# Side-chain changes in an antibody Fv against ferredoxin

Target, ferredoxin: MAIMITDECINCGACEPECPNNAIYEGGAEWRLSDGTSLHGPQTTPMGNSYDADEANPPKSMDIYFIVTDKCTECQGFHDEPQCAAVCPVDCCVDDPDHRETQEQLLAKKAFLHL

Starting Fv, numbered sequentially along each chain: VH: DVQLQESGPSLVKPSQTLSLTCSVTGDSITSQPWSWIRKFPGNRLEYMGYVKRKGEAEYNPSLKSRISITRDTSKNQYYLDLNSVTTEDTATYYCANAALQYWGQGTLVTVSA VL: DIVLTQSPATLSVTPGNSVSLSCRASQSIRRVLHWYQQKSHESPRLLIKAASRLESGIPSRFSGSGSGTDFTLSINSVETEDFGMYFCQQTIELPFTFGGGTKLEIK

A model of the two together, with the target as the first chain:
């Protein structure tokens, strides 16, 4: 499953630099598909969403750090486990039950983000 | 725009309970976790604990047997209770959000006979 | 508990010069290290999150670096408003501990 951040988040920021895809953002921050990836211009993600990779998108949360699902590989191909969960002092980085993905799908997402 | 203000007694006797109030304006106390920090004489800072968005608290293990952090959402206030104080609890007490981005002005509490 | 050791305890500097403040952790805290400034009679002020992320409204002359156990706060061209205490803090695990502070004072 993709990773999500729960309302247990204390906004410490520990998780953000641990993401190999720059999928994690501070609450209120605009995000771009291109941040921390090789993507530019119009893209359709493996999940079927369309973006211009260089254009800003509105934050997914105003109050907590958030994870952009299309950029989350659960660290597959980088680490044995999600690094954001490993560093969270309050265990707020958990599986997203609404985004179940196989290891094959997550590795395809990694290949897409880092062409 | 987020402001915090500590209130409570400045002098507490040993063995009593130290009780402080933090009044929050500019944000709802249910929108983020809120904490208590103290600064001892000699510039040592200690994170005491925080109250979660849903009202449950997490504490520094060294204080867990005698600390309570609670809140009243209708007053937009949260509270520190520290039981069985000694002179070693003399410090400036701050309220802040859990990420320590917004701080109160601090209140000195002296524990003395 | 994770111990954070700040050095030097006091740093004297002439305004306009640059300085670096050290924070060393007793075990790896990855990048989970935050920097605060506290001036006389004021509350602490968050400067930097996660070793290097500058907080909104903090002057760009402040920067942070490091990972693992060794961290540095740098101030390019110190201004008179920068004098005061500087603290580092880790939040990788409870209890969230602070360093002992570095006093930045005018030379």
């Amino acid at each position: 499953m993709a990773i999500m951040i729960t309302d247990e988040c204390i906004n410490c920021g520990a998780c953000e630099p641990e993401c190999p895809n720059n999928a994690i953002y501070e609450g209120g921050a605009e995000w771009r598909l291109s941040d921390g990836t090789s993507l530019h211009g119009p893209q359709t993600t493996p999940m079927g969403n369309s973006y211009d990779a260089d254009e800003a998108n509105p934050p997914k949360s105003m109050d907590i750090y958030f994870i952009v699902t299309d950029k989350c590989t659960e660290c597959q191909g980088f680490h044995d486990e999600p690094q954001c969960a490993a560093v969270c002092p309050v265990d707020c980085c958990v599986d997203d039950p609404d985004h179940r993905e196989t290891q094959e799908q997550l590795l395809a997402k990694k290949a897409f983000l880092h062409l | 725009d987020v402001q915090l203000q500590e209130s409570g007694p400045s002098l507490v006797k040993p063995s009593q309970t130290l009780s402080l109030t933090c009044s929050v304006t500019g944000d709802s106390i249910t929108s983020q976790p809120w904490s208590w920090i103290r600064k001892f004489p000699g510039n040592r800072l200690e994170y005491m604990g925080y109250v979660k968005r849903k009202g449950e608290a997490e504490y520094n293990p060294s204080l867990k047997s005698r600390i309570s952090i609670t809140r009243d959402t209708s007053k937009n206030q949260y509270y520190l209770d520290l039981n069985s104080v000694t002179t070693e609890d003399t410090a400036t007490y701050y309220c802040a959000n859990a990420a320590l981005q917004y701080w109160g002005q601090g209140t000195l509490v002296t524990v003395s006979a | 508990d994770i111990v954070l050791t700040q050095s030097p305890a006091t740093l004297s500097v002439t305004p306009g010069n640059s300085v670096s403040l050290s924070c060393r952790a007793s075990q790896s805290i990855r990048r989970v290290l935050h920097w605060y400034q506290q001036k006389s009679h004021e509350s602490p002020r968050l400067l930097i999150k996660a070793a290097s992320r500058l907080e909104s409204g903090i002057p760009s002359r402040f920067s942070g670096s490091g990972s693992g156990t060794d961290f540095t706060l740098s101030i390019n061209s110190v201004e008179t408003e920068d004098f005061g205490m500087y603290f580092c803090q880790q939040t990788i695990e409870l209890p969230f501990t602070f360093g002992g502070g570095t006093k930045l004072e005018i030379k």

All structures and outcomes here are computed predictions, with no binding measured.

## VL His34→Tyr

VL His34, in CDR-L1, only grazes target Cys12. Changing it to tyrosine is predicted to boost binding, and this mutant replaces the starting design as the incumbent.

Tyr34 rests against target Cys12 and hydrogen-bonds to the backbone of Cys12 and Ala14. Its longer reach into this loop probably outweighs the loss of a hydrogen bond between VL Lys49 and target Asn11.

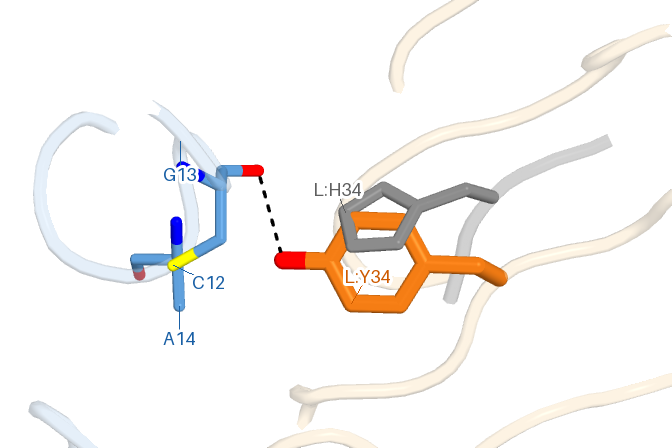
VL His34→Tyr, with the old side chain gray, the new one orange, and target Cys12, Gly13 and Ala14 blue. Each close-up shows one of several predicted models, with close polar atoms joined by dashes; the description keeps to bonds found in a majority of the models.

## VH Tyr50→Ser

VH Tyr50, in CDR-H2, lies against target Ile10. With serine, predicted binding deteriorates sharply versus the incumbent, which is retained.

The mutant cannot be placed reliably on the target. Serine is presumably too small to cover the hydrophobic Ile10 as the ring does.

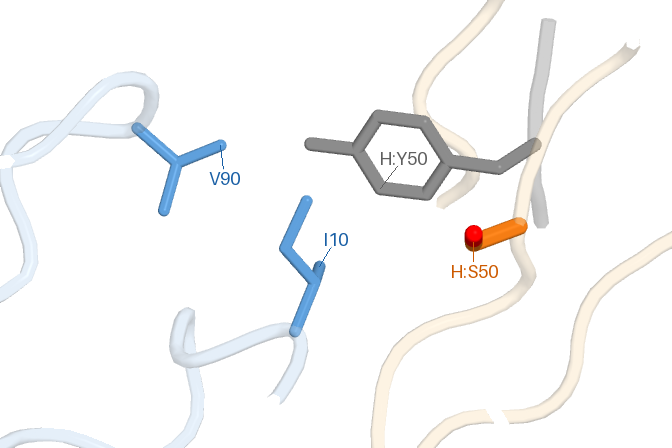
VH Tyr50→Ser with target Ile10 and Val90.

## VH Arg53→Asn

VH Arg53, in CDR-H2, hydrogen-bonds to the backbone of target Asp7, Cys9 and Asp63. On this prediction, asparagine would make binding far weaker, so arginine stays.

No dependable bound structure emerges. Asparagine probably lacks the length and the array of donors needed to bridge these target loops.

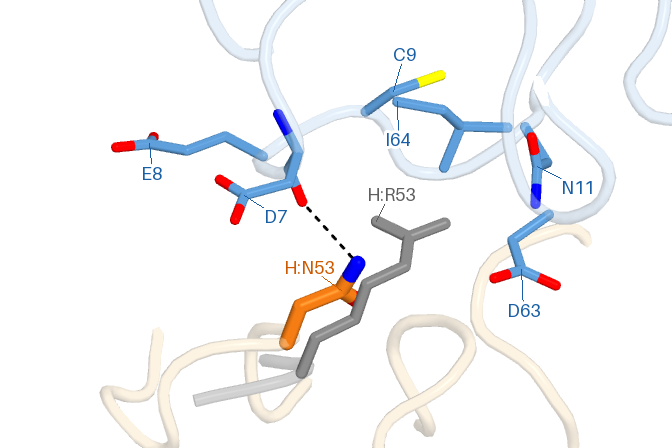
VH Arg53→Asn with target Asp7, Cys9 and Asp63.

## VH Ser31→Arg

VH Ser31, in CDR-H1, makes marginal contact with target Asp63. The arginine form is expected to grip the target about as tightly as the incumbent and is not adopted.

Arg31 forms a salt bridge with target Asp63, which may only repay the cost of desolvating and ordering a flexible, charged side chain.

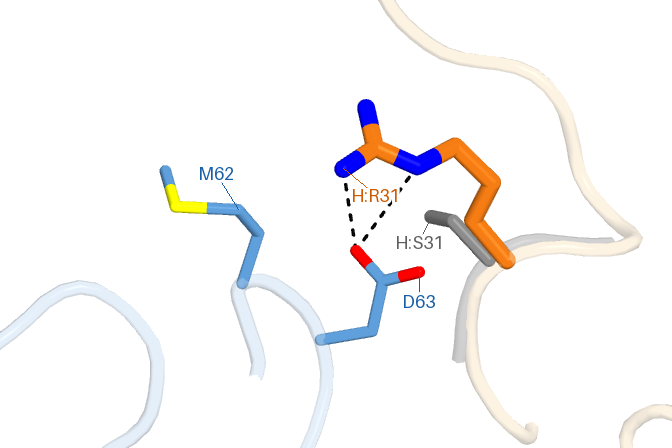
VH Ser31→Arg with target Met62 and Asp63.

## VL Arg53→Lys + VL Ile92→Arg

VL Arg53, in CDR-L2, forms a salt bridge with target Glu16, while VL Ile92, in CDR-L3, brushes target Val87 and Pro89. In this model, the changes leave the Fv no better or worse at binding, and the incumbent stands.

Lys53 keeps the bridge, and Arg92 contacts target Val87 and hydrogen-bonds to the Ala86 backbone. VL Arg30 and Lys49 gain salt bridges to target Glu18 and Glu26, respectively, but VL Val32, Tyr34 and Ala50 each lose contacts. These shifts may cancel.

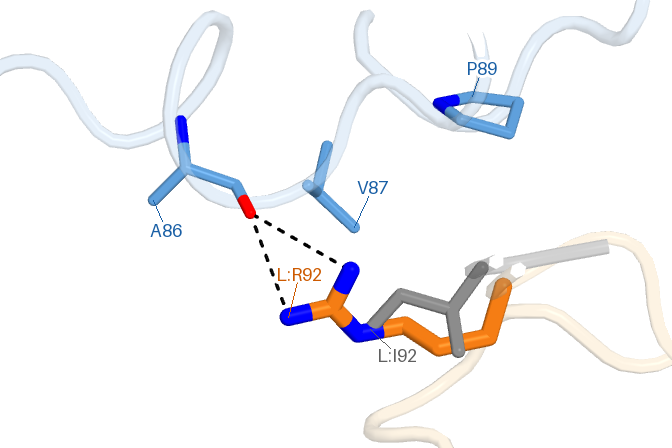
VL Ile92→Arg with target Ala86, Val87 and Pro89.

## VL Arg30→Trp + VL Ala50→Val + VL Arg53→Lys

VL Arg30, in CDR-L1, hydrogen-bonds to target Gln83 and touches Val87. In CDR-L2, Ala50 meets target Pro17 and Arg53 pairs with target Glu16. The computed result is a gain in binding, and all three changes enter the incumbent.

Trp30 spreads over the target's helical residues Glu18, Gln83, Ala86 and Val87. Val50 covers target Ala14 as well as Pro17, and Lys53 preserves the salt bridge. VL Val32 loses target Val87, and VL Tyr34 its bond to target Ala14. Broader packing plausibly explains the gain, although no single change can be credited.

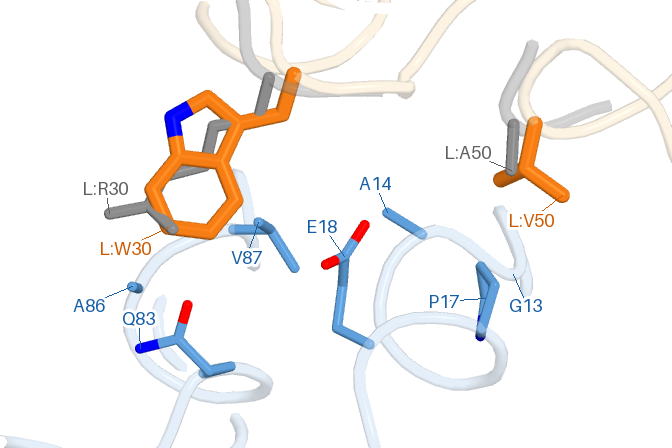
VL Arg30→Trp + VL Ala50→Val with target Ala14, Pro17, Glu18, Gln83, Ala86 and Val87.

## VL Lys49→Arg

The framework residue VL Lys49 forms a salt bridge with target Glu26. Arginine appears neutral for predicted binding, so lysine remains.

Arg49 keeps the bridge and adds a hydrogen bond to target Tyr65. The charge common to both residues may matter more than the extra bond.

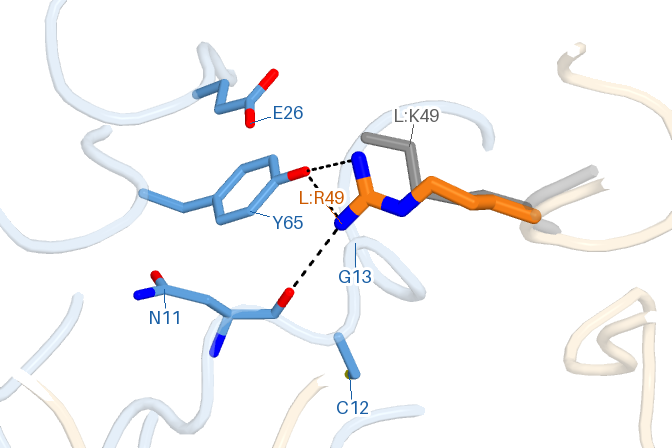
VL Lys49→Arg with target Glu26 and Tyr65.

## VH Lys52→Gln + VL Val50→Ala

VH Lys52, in CDR-H2, lies along target Glu8 in a salt bridge, and VL Val50 covers target Ala14 and Pro17. With both changes, modelled binding deteriorates, and neither is kept.

Gln52 finds no lasting contact, and Ala50 only skims target Gly13 and Pro17. VH Lys54 also loses its salt bridge to target Asp7, although VL Val32 regains target Val87. Lost charge pairing, reduced packing or both could be responsible.

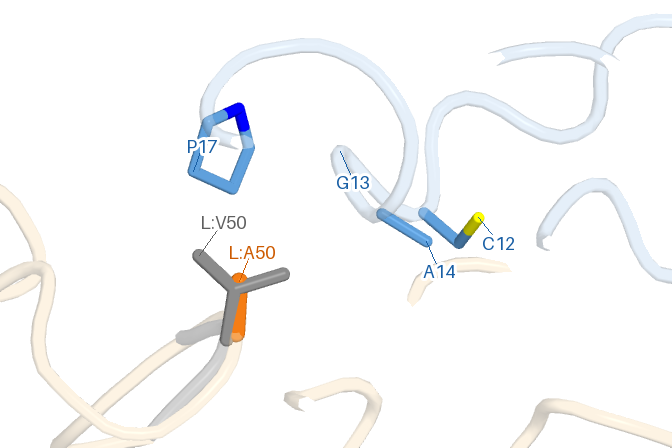
VL Val50→Ala with target Gly13, Ala14 and Pro17.

## VL Val50→Asp

Here VL Val50, which sits against target Ala14 and Pro17, changes alone. On this prediction, aspartate would make binding weaker, and valine is retained.

Asp50 holds only target Pro17. VL Val32 regains target Val87, but packing is lost between VH Ala99 and target Asn11 and between VL Tyr34 and target Cys12. A carboxylate is probably ill suited to a nonpolar patch on an acidic protein.

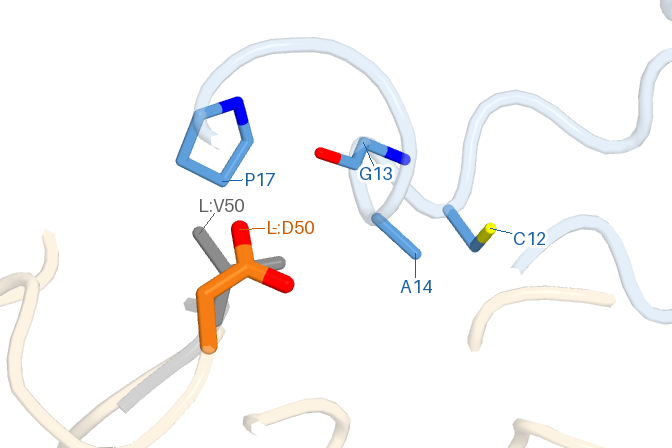
VL Val50→Asp with target Cys12, Ala14 and Pro17.

## VH Arg53→Trp

VH Arg53 links the backbone of target Asp7, Cys9 and Asp63. The tryptophan form is predicted to grip the target far less tightly, leaving the incumbent in place.

Trp53 retains backbone bonds to target Asp7 and Cys9 and lies against Asp7, Asp63 and Ile64. These contacts do not readily explain so large a loss, though the missing charge and Asp63 hydrogen bond may contribute.

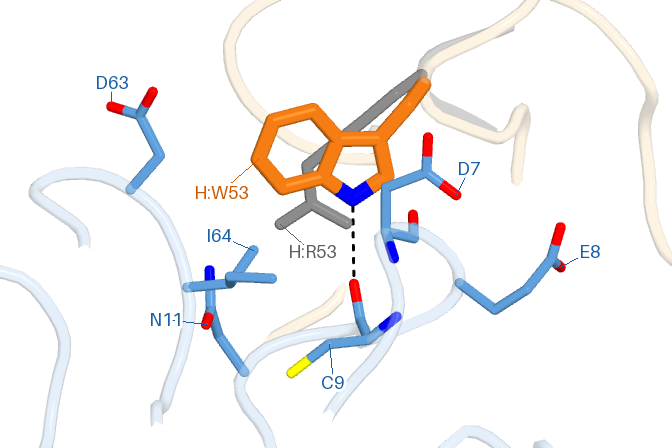
VH Arg53→Trp with target Asp7, Cys9, Asp63 and Ile64.

## VL Tyr34→Ile + VL Lys49→Phe

VL Tyr34 contacts target Cys12 and bonds to its backbone, while VL Lys49 pairs with target Glu26. In this model, the changes leave the Fv worse at binding, and both are discarded.

Ile34 makes no persistent contact, and Phe49 trades the salt bridge for packing against target Gly13. VL Val32 regains target Val87, but VH Ala99 loses target Asn11, and VL Arg31 and Val50 lose interactions with target Pro17. Removing polar anchors is a likely cause, though the two effects cannot be separated.

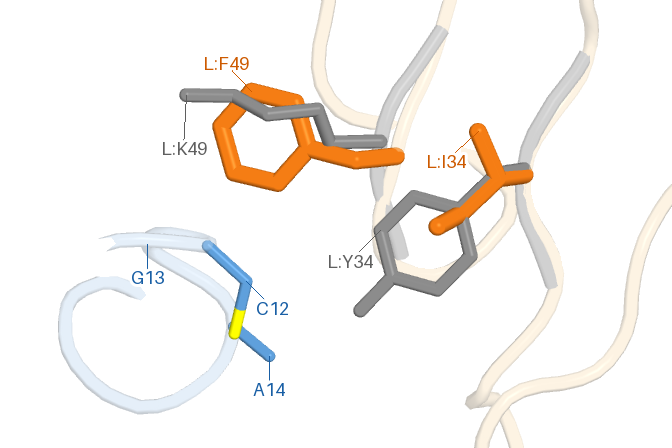
VL Tyr34→Ile + VL Lys49→Phe with target Cys12, Gly13 and Ala14, the old binder superposed on the new pose.

## VL Ile92→Phe

VL Ile92 has only glancing contact with target Val87 and Pro89. For the phenylalanine mutant, the computed result is a gain in binding, and it becomes the incumbent.

Phe92 settles against target Val87, and neighboring VL Thr91 now meets target Cys12. Arginine also reaches Val87 in the earlier double mutant without a net gain, so the ring's advantage may be nonpolar contact with no charge to desolvate.

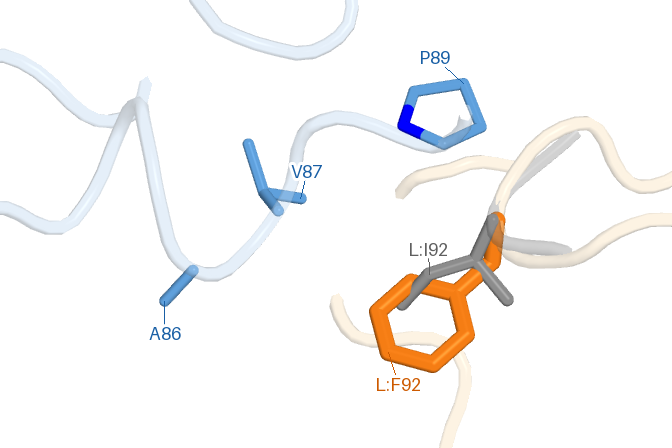
VL Ile92→Phe with target Ala86, Val87 and Pro89.

## VH Arg53→Lys

This change keeps the positive charge of VH Arg53, the backbone partner of target Asp7, Cys9 and Asp63. Lysine is predicted to compromise binding and is not carried forward.

Lys53 replaces the backbone bonds with a salt bridge to target Asp7. Together with the asparagine and tryptophan mutants, this suggests that the site depends on the reach and donor geometry of arginine's guanidinium group, beyond charge alone.

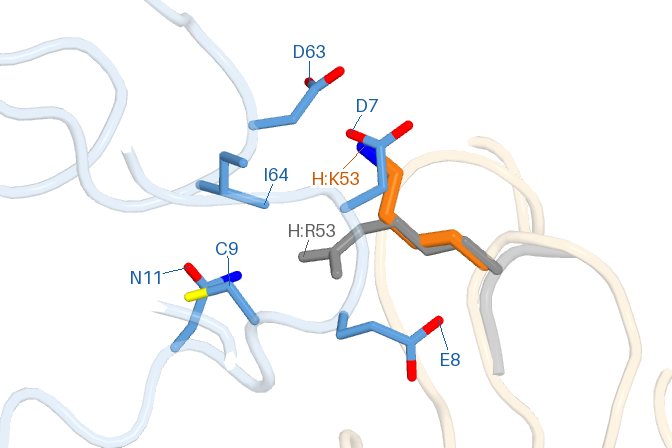
VH Arg53→Lys with target Asp7, Cys9 and Asp63.

## VL Thr91→Phe + VL Leu94→Gln

In CDR-L3, VL Thr91 contacts target Cys12, and VL Leu94 scarcely reaches target Pro89. On this prediction, the pair of changes would make binding stronger, and both join the incumbent.

Phe91 covers target Ile10 as well as Cys12, and Gln94 hydrogen-bonds to the backbone of target Pro89. Fuller burial of Ile10, the new bond or both may account for the gain.

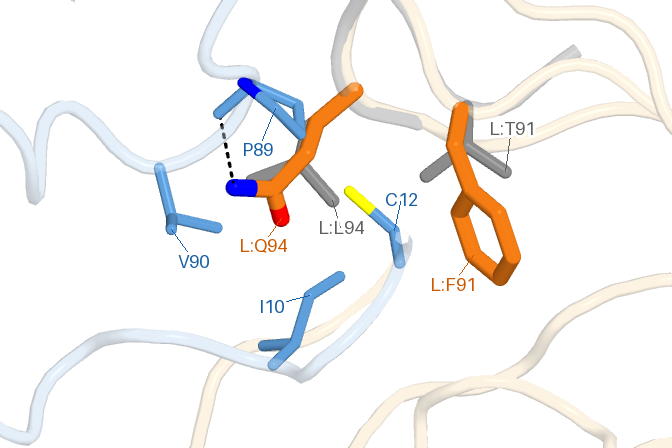
VL Thr91→Phe + VL Leu94→Gln with target Ile10, Cys12, Pro89 and Val90.

## VL Phe96→Asn

VL Phe96, in CDR-L3, rests on target Ile10 and Pro89. The asparagine form is expected to grip the target less tightly, so phenylalanine stays.

Asn96 has no stable contact with the target. The smaller, polar side chain probably leaves a gap in the hydrophobic cluster.

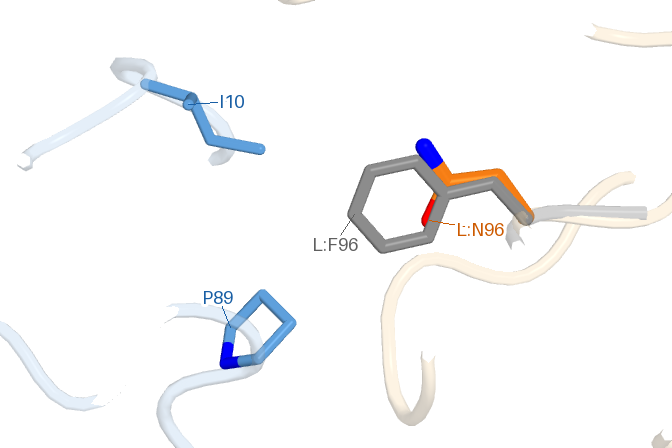
VL Phe96→Asn with target Ile10 and Pro89.

## Final design and predicted preferences

The best design carries VL Arg30→Trp + Tyr in place of His34 + Ala50→Val + Arg53→Lys + Thr91→Phe + Ile92→Phe + Leu94→Gln, with VH unchanged. It is predicted to bind far better than the starting Fv, and its interface is modelled with confidence.

Final Fv: VH: DVQLQESGPSLVKPSQTLSLTCSVTGDSITSQPWSWIRKFPGNRLEYMGYVKRKGEAEYNPSLKSRISITRDTSKNQYYLDLNSVTTEDTATYYCANAALQYWGQGTLVTVSA VL: DIVLTQSPATLSVTPGNSVSLSCRASQSIWRVLYWYQQKSHESPRLLIKVASKLESGIPSRFSGSGSGTDFTLSINSVETEDFGMYFCQQFFEQPFTFGGGTKLEIK

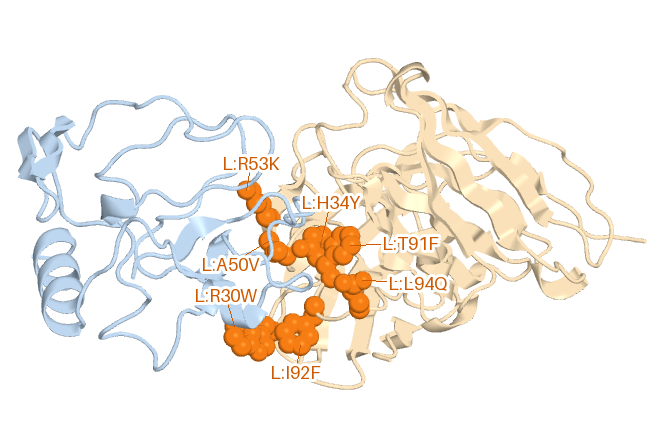
The final complex, with ferredoxin pale blue, the Fv pale orange and side chains that differ from the start as orange spheres.

The predictions favor an aromatic enclosure for target Ile10, built from VH Tyr50, VL Phe91 and VL Phe96. They also favor nonpolar cover on the target's helices, with VL Trp30 and Phe92 at target Val87 and VL Val50 at target Pro17. The loop backbones are best met by long hydrogen-bonding side chains, above all VH Arg53, along with VL Tyr34 and possibly VL Gln94. Support for VL Trp30, Phe91 and Gln94 comes only from combined changes.

Positive charges at VH 52, VH 54 and VL 53 complement target Glu8, Asp7 and Glu16, respectively, although an added salt bridge at VH 31 brings no predicted benefit. The predictions argue against replacing VH Arg53, even with lysine, against an acidic residue at VL 50, and against exchanging the rings around target Ile10 for small polar side chains.